Engineer: This site on GrpE, a nucleotide exchange factor for the chaperone DnaK, mixes hydrophobic helix surface with acidic and basic side chains. How does an antibody Fv cover the greasy parts while accommodating both kinds of charge?

The target, from the Parcubacteria group, is: MDEPEIIEAELENGSPPDPIEKLNTLKEKLKAIEEEKKQYLEGWQRAKADLINSRRDEERKMSDWRGMIENQVILEFMPVLDSFEIALKHRHEPPMPEDSMRGFQLIYAQLLDTLRRLGVQPIKTKNEMFDPAFHEAIEEIETDAPSGRIIEEIQKGYRRGEVLLRPARVKVAK

The starting Fv is: VH: EVQLQQSGAEVVRSGASVKLSCTASGFSFTRLVIHWVKQRPEKGLEWIGWILHEWLDKYVPKFQGKATMTADTSSNTAYLQLSSLTSEDTAVYYCNAWNLESPSTPLYWGQGTLVTVSA VL: DIVMTQSQKFMSTSVGDRVSITCKASQNVGSYVAWYQQKPGQSPKLMIYSASTRYTGVPDRFTGSGSGTDFTLTISNMQSEDLADYFCQQSYSSYRTFGAGTKLELK

Predicted complex (target, then binder):
Amino acid sequence: MDEPEIIEAELENGSPPDPIEKLNTLKEKLKAIEEEKKQYLEGWQRAKADLINSRRDEERKMSDWRGMIENQVILEFMPVLDSFEIALKHRHEPPMPEDSMRGFQLIYAQLLDTLRRLGVQPIKTKNEMFDPAFHEAIEEIETDAPSGRIIEEIQKGYRRGEVLLRPARVKVAK
Amino acid sequence: EVQLQQSGAEVVRSGASVKLSCTASGFSFTRLVIHWVKQRPEKGLEWIGWILHEWLDKYVPKFQGKATMTADTSSNTAYLQLSSLTSEDTAVYYCNAWNLESPSTPLYWGQGTLVTVSA
Amino acid sequence: DIVMTQSQKFMSTSVGDRVSITCKASQNVGSYVAWYQQKPGQSPKLMIYSASTRYTGVPDRFTGSGSGTDFTLTISNMQSEDLADYFCQQSYSSYRTFGAGTKLELK
Repeated sequence: MDEPEIIEAELENGSPPDPIEKLNTLKEKLKAIEEEKKQYLEGWQRAKADLINSRRDEERKMSDWRGMIENQVILEFMPVLDSFEIALKHRHEPPMPEDSMRGFQLIYAQLLDTLRRLGVQPIKTKNEMFDPAFHEAIEEIETDAPSGRIIEEIQKGYRRGEVLLRPARVKVAK
Repeated sequence: EVQLQQSGAEVVRSGASVKLSCTASGFSFTRLVIHWVKQRPEKGLEWIGWILHEWLDKYVPKFQGKATMTADTSSNTAYLQLSSLTSEDTAVYYCNAWNLESPSTPLYWGQGTLVTVSA
Repeated sequence: DIVMTQSQKFMSTSVGDRVSITCKASQNVGSYVAWYQQKPGQSPKLMIYSASTRYTGVPDRFTGSGSGTDFTLTISNMQSEDLADYFCQQSYSSYRTFGAGTKLELK
């Protein structure tokens, strides 16, 4: 606790100030200090609220950015998935032993489960009509199937919720 | 233990399509490789292909275009669709499953579905 | 494709006999061969895998042997319930293939 301020009598025009007038001056000074304190307190409360709101806004932006970064990272793994699909579907010479095939299938299944938990889904192409929102046509094939029918999937496409990560590359009926 | 229940017998006209189902229980569907096998009484067993998850499949070239395998992980069900049916498609169709997580991977068979193609 | 050849379509046998069913692969498949038993109206039943390992519950009278290209399923002391079709199957390649089968019949 600070020492109280000692108030000294001062001479004004060569006479000591009226004690009552000095008391009123101190009352006015106290009131002014209290008003200043109130203003700083209100300013501090406004600054605190602004900080809380700014932190909420930054957390929201961080969450959105995290989602975009996650999509970018997931997209970088698509070539690994493509390589697994080639290895698992390719006819090997000599043929791949069953134990090796099962091992690759297990690793692929674990990778897919992880992607599924992250919200990743494959783009459907089997028994589907071409849809430019999801598919990229790389070739048109003359066939008996209805025009626009997807005939073959060349490369899998993927989506994550409403975001298209990569379109499926397909051959369509002409 | 994995149990595989296949859909009932089908009688279908030549030129039509049919879709068979195979529902798995007792294990995680996403860790099963579902195989389809065709059997005609005097032609023996023919392997059609496999499907893993809803995502990846592989067909014997003979069945490419004839058969379409799909799956629905939410219902633990694999499907085999046969198109442009002919009398040669009359057969019993089996699904079987391999459990990828077991070192001694058990083989589980469904009961089979008879498909009869009429003229 | 790896062709699995069972040269005998039918084999006549008697209860108590020793029966050997052969299967030849068109190329080396190591020990990746399975044997299936199928009775009329039933799905195939796995008997032997990895060429020589009996599946759970398979009687000791069933013995698998061989490696590479030549495989044999032997039934010692044949029983009436063993009358069935027997198929070999290779699992070396991603395209599994079956033999045409050998049907055991009573003399």

Analyst: We can compare each step with the best design so far, the reference. Every structure and outcome here is a computer prediction, with no laboratory measurement behind it. Numbering is sequential along each chain.

Engineer: The first step pairs heavy-chain L100→Y with light-chain S93→Q. The leucine rests against target Q105 and L106, the serine against target P95. What happens?

Analyst: The pair is predicted to impair binding severely. The variant cannot be placed reliably, so it has no contacts to interpret. Tyrosine may be too bulky beside the helix, but either edit could be responsible.

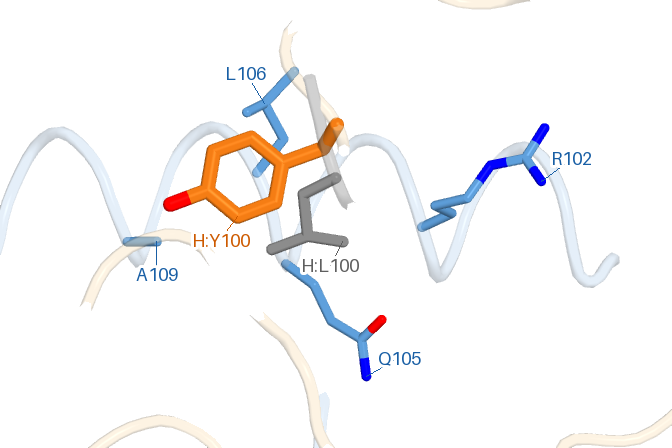
Heavy-chain L100→Y is shown with the old side chain gray, the new one orange, and target R102, Q105, L106 and A109 blue. The close-ups each come from a single predicted structure, whose polar contacts are dashed; only those that persist from model to model count as bonds in the text.

Engineer: What about heavy-chain T30→E, R31→N and L56→D with light-chain S94→M? The threonine and arginine bond to target D113, the leucine touches target E85, L88, K89 and Y108, and the serine grazes target M96 and M101.

Analyst: The modelled interaction gets much weaker, and no dependable arrangement emerges. Plausibly, the new acids repel target D113 and E85 while hydrophobic cover is lost.

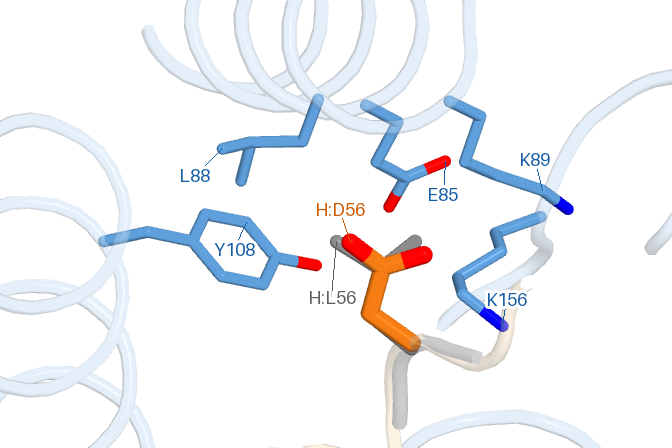
Heavy-chain L56→D is overlaid on the earlier pose, near target E85, L88, K89 and Y108.

Engineer: Next come heavy-chain R31→K and L52→H with light-chain S93→T and Y95→W. On the target, the arginine meets Q110 and D113, the leucine Q105, Y108 and A109, the serine P95, and the tyrosine R91.

Analyst: This is computed to be strongly unfavorable, so the start remains the reference. The placement is again uncertain. Polar histidine may suit the leucine's snug patch poorly, though nothing isolates that edit.

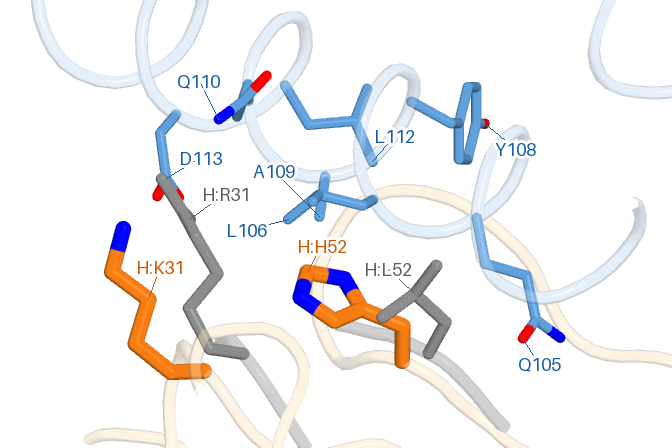
Heavy-chain R31→K and L52→H are overlaid on the earlier pose, beside target Q105, Y108, A109 and D113.

Engineer: And light-chain S93→D alone, at the serine touching target P95?

Analyst: It is predicted to improve binding and enters the reference. Aspartate keeps that contact and adds a salt bridge to target R91, the likely source of the gain. Elsewhere, heavy-chain H53 gains a hydrogen bond to target R116.

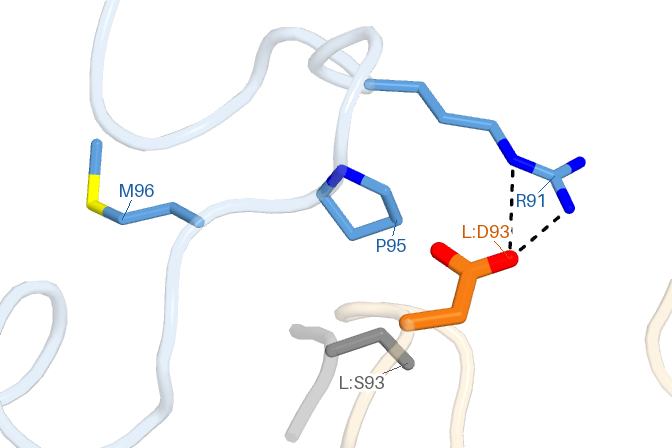
Light-chain S93→D appears with target R91, P95 and M96.

Engineer: What does heavy-chain D57→S do? In this reference, the aspartate forms salt bridges with target K89 and K126.

Analyst: The predicted effect is negative, so aspartate stays. Serine hydrogen-bonds to target K126, but a neutral hydroxyl probably cannot replace a negative charge between two lysines.

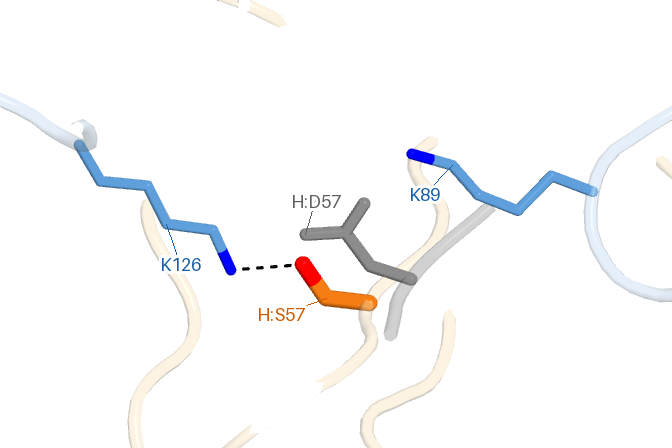
Heavy-chain D57→S appears with target K89 and K126.

Engineer: How about heavy-chain S104→P, in CDR-H3? That serine makes no lasting contact with the target.

Analyst: Predicted binding is essentially unchanged, and the edit is set aside. Proline only brushes target R102, which suggests that this position contributes little directly.

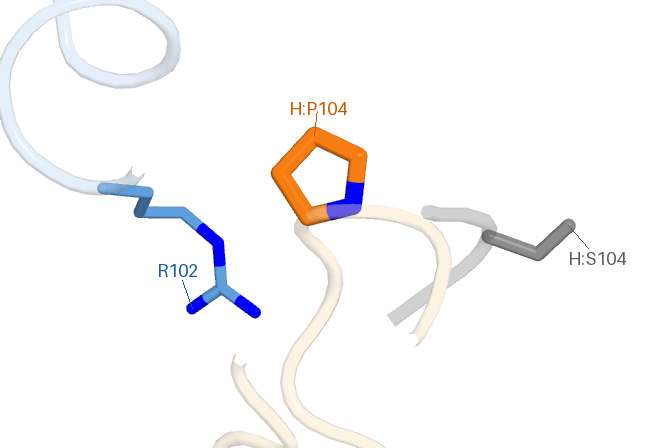
Heavy-chain S104→P is shown near target R102, with the old binder overlaid on the new pose.

Engineer: And its neighbor, heavy-chain P103→E? The proline just reaches target R102.

Analyst: The predicted effect is neutral, and the reference stands. Glutamate also only skims the arginine, forming no salt bridge. Having an opposite charge nearby is apparently not enough.

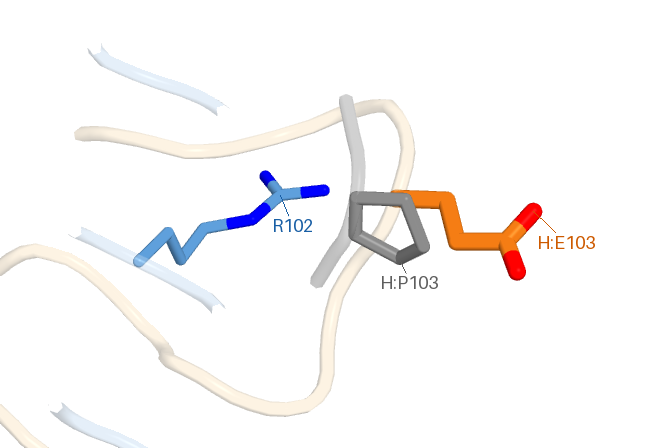
Heavy-chain P103→E is drawn beside target R102.

Engineer: Now take heavy-chain K58→Q with light-chain S91→K. The lysine lies against target K89, and the serine hydrogen-bonds to target E98.

Analyst: The modelled interaction is about as strong as before, and neither edit is kept. Glutamine bonds to the backbone of target K89. However, the new lysine merely rests against target E98, which loses both the serine's hydrogen bond and a salt bridge with light-chain R96. Gains and losses may cancel.

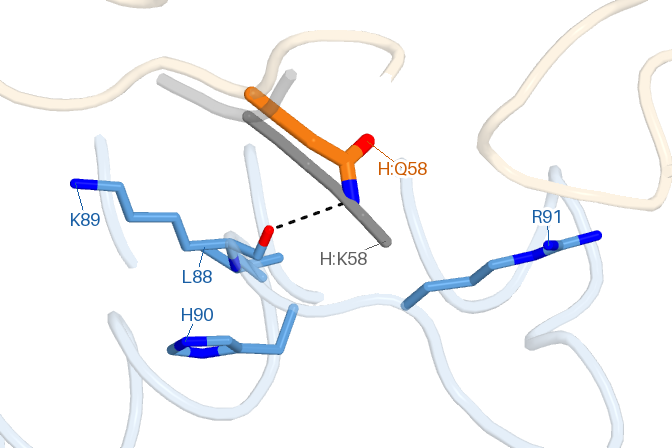
Heavy-chain K58→Q appears with target L88, K89, H90 and R91.

Engineer: The next step combines heavy-chain H53→Q and S104→P with light-chain Y32→H and S94→E. The histidine touches target L112 and bonds to target R116, while the heavy-chain serine has no steady partner. The tyrosine meets target P97, and the light-chain serine grazes target M101.

Analyst: Together they are computed to be favorable, and all four carry forward. Glutamine hydrogen-bonds to both target D113 and R116, as suits an amide that can donate and accept. The new glutamate settles against target M101, the new histidine makes only glancing contacts, and proline has no steady one. Heavy-chain E54 also gains a salt bridge to target R116. The richer polar network may explain the gain, but no single edit can be credited.

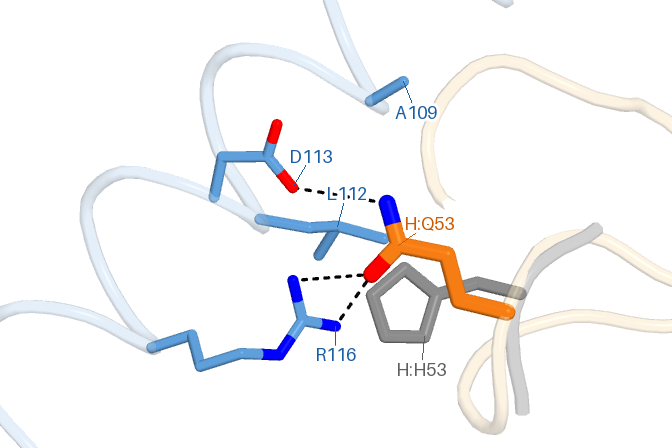
Heavy-chain H53→Q is shown among target A109, L112, D113 and R116.

Engineer: On that reference, what of heavy-chain D57→S plus P103→E? The aspartate pairs with target K126, and the proline has no regular contact.

Analyst: The combination is predicted to impair binding and is dropped. Serine again offers only a hydrogen bond, and glutamate finds no partner. Salt bridges to target R91 and R116 also disappear. Given the earlier single edits, losing the aspartate is the likelier cause.

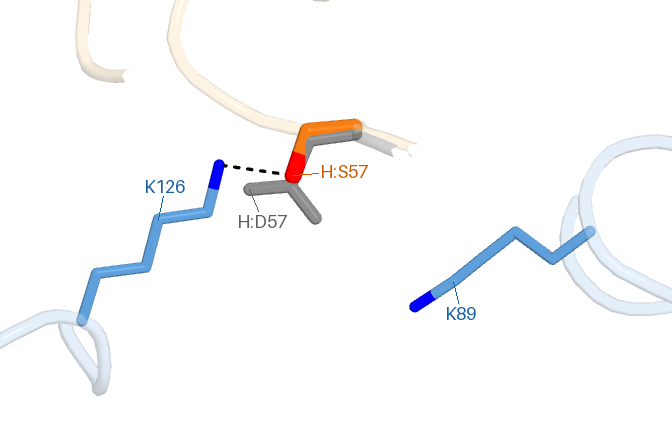
Heavy-chain D57→S is drawn beside target K89 and K126.

Engineer: Consider heavy-chain L56→I, D57→A and W98→Y with light-chain D93→S. The leucine touches target E85, L88, K89 and Y108, and the tryptophan target R102. The aspartates pair with target K126 and R91, respectively.

Analyst: The modelled interaction gets weaker, leaving the reference as it is. Isoleucine and tyrosine keep their predecessors' partners, but alanine hardly reaches target K89 and serine returns to target P95. The two lost salt bridges are the probable cost, consistent with earlier steps.

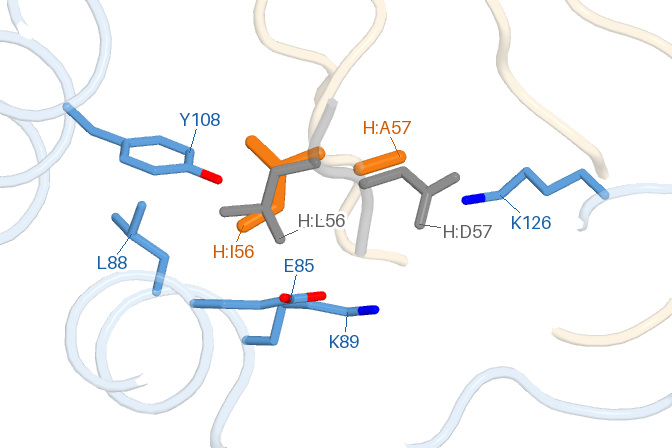
Heavy-chain L56→I and D57→A appear with target E85, L88, K89, Y108 and K126.

Engineer: What about heavy-chain K58→S with W98→Y? The lysine leans on target K89, the tryptophan on target R102.

Analyst: The predicted effect is positive, making this the reference. Serine hydrogen-bonds to the backbone of target K89, and tyrosine to target E98. Both exchange packing for a polar bond, and removing a positive charge beside a target lysine may also help. Their separate shares are unknown.

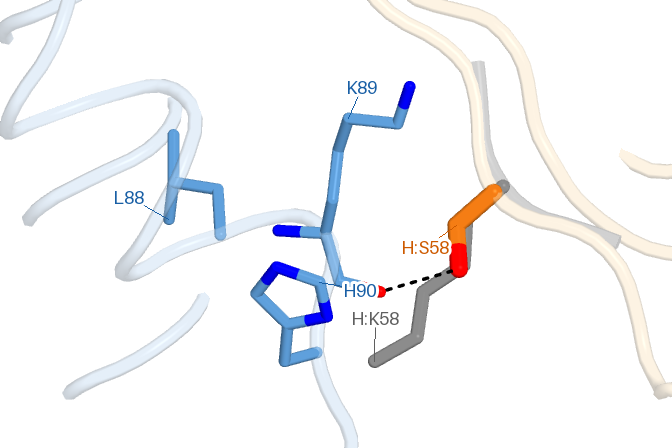
Heavy-chain K58→S is shown beside target L88, K89 and H90.

Engineer: Next are heavy-chain R31→K and D57→G with light-chain D93→P and Y95→F. The first three original residues form salt bridges with target D113, K126 and R91, respectively, and the tyrosine also touches target R91.

Analyst: This set is computed to be unfavorable and is not kept. Lysine preserves the bridge to target D113, and phenylalanine the contact with target R91. Glycine grazes target K89 and proline meets target M101, but both aspartate bridges vanish, which again seems the likeliest reason.

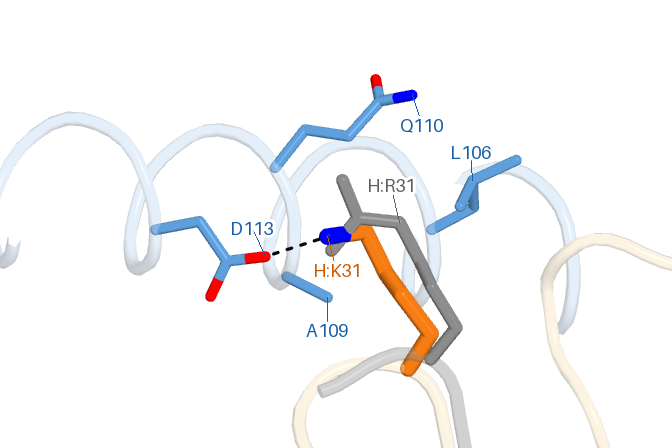
Heavy-chain R31→K appears with target L106, A109, Q110 and D113.

Engineer: And heavy-chain S58→W, L100→S and T105→W with light-chain Y92→L? On the target, the serine bonds to the K89 backbone, the leucine covers R102, Q105 and L106, the threonine touches R102, and the tyrosine P95.

Analyst: These edits are predicted to impair binding. Heavy-chain W58 retains the backbone bond, heavy-chain W105 meets target E98, and light-chain L92 still touches target P95. Heavy-chain S100 scarcely reaches the helix, and light-chain E94 loses its hydrogen bonds to target H92. Either loss could contribute.

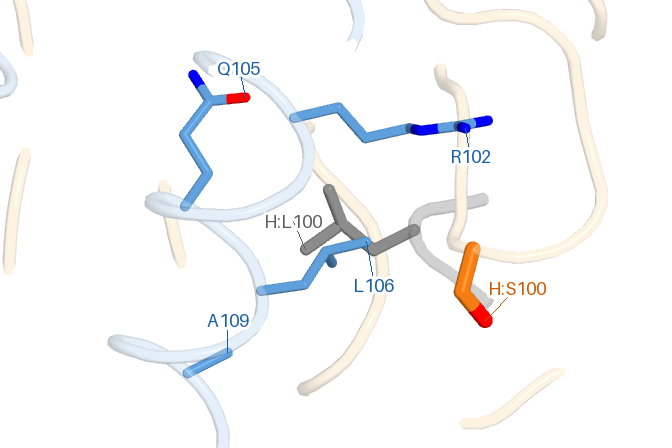
Heavy-chain L100→S is drawn with target R102, Q105, L106 and A109.

Engineer: Which design comes out best overall?

Analyst: It carries heavy-chain H53→Q, K58→S, W98→Y and S104→P with light-chain Y32→H, S93→D and S94→E. Its modelled interaction is much stronger than the starting design's, and its interface is predicted with confidence.

Its sequence is: VH: EVQLQQSGAEVVRSGASVKLSCTASGFSFTRLVIHWVKQRPEKGLEWIGWILQEWLDSYVPKFQGKATMTADTSSNTAYLQLSSLTSEDTAVYYCNAYNLESPPTPLYWGQGTLVTVSA VL: DIVMTQSQKFMSTSVGDRVSITCKASQNVGSHVAWYQQKPGQSPKLMIYSASTRYTGVPDRFTGSGSGTDFTLTISNMQSEDLADYFCQQSYDEYRTFGAGTKLELK

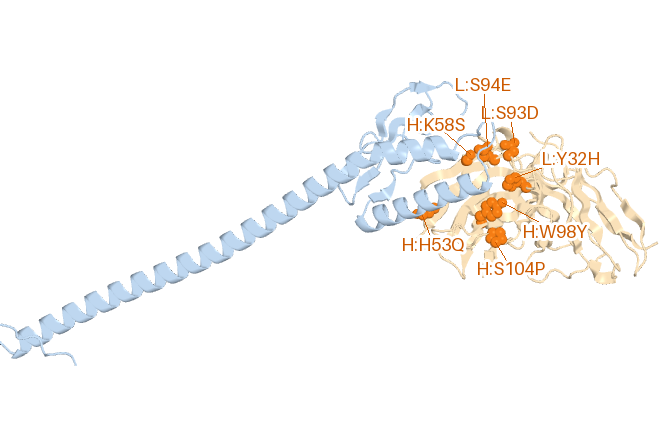
The whole final complex shows the target in pale blue and the binder in pale orange, with side chains that differ from the start as orange spheres.

Engineer: So what does this target want from a binder?

Analyst: The predictions favor a hydrophobic center ringed by matched charges. Heavy-chain W50, L52, W55 and L56 cover the patch around target L88, Y108 and L112, while heavy-chain L100 covers target L106. The clearest evidence, from single edits, supports aspartates at heavy-chain 57 and light-chain 93, facing target K126 and R91.

Combined edits suggest keeping a positive charge at heavy-chain 31 for target D113, an amide at heavy-chain 53 between target D113 and R116, and hydroxyls at heavy-chain 58 and 98 for the target's K89 backbone and E98. Glutamate at light-chain 94 appears to suit the loop around target H92.

The predictions argue against neutralizing either aspartate and, less directly, against polar replacements for the leucines at heavy-chain 52, 56 and 100. Single edits at heavy-chain 103 and 104, on the fringe of the interface, bring no computed gain.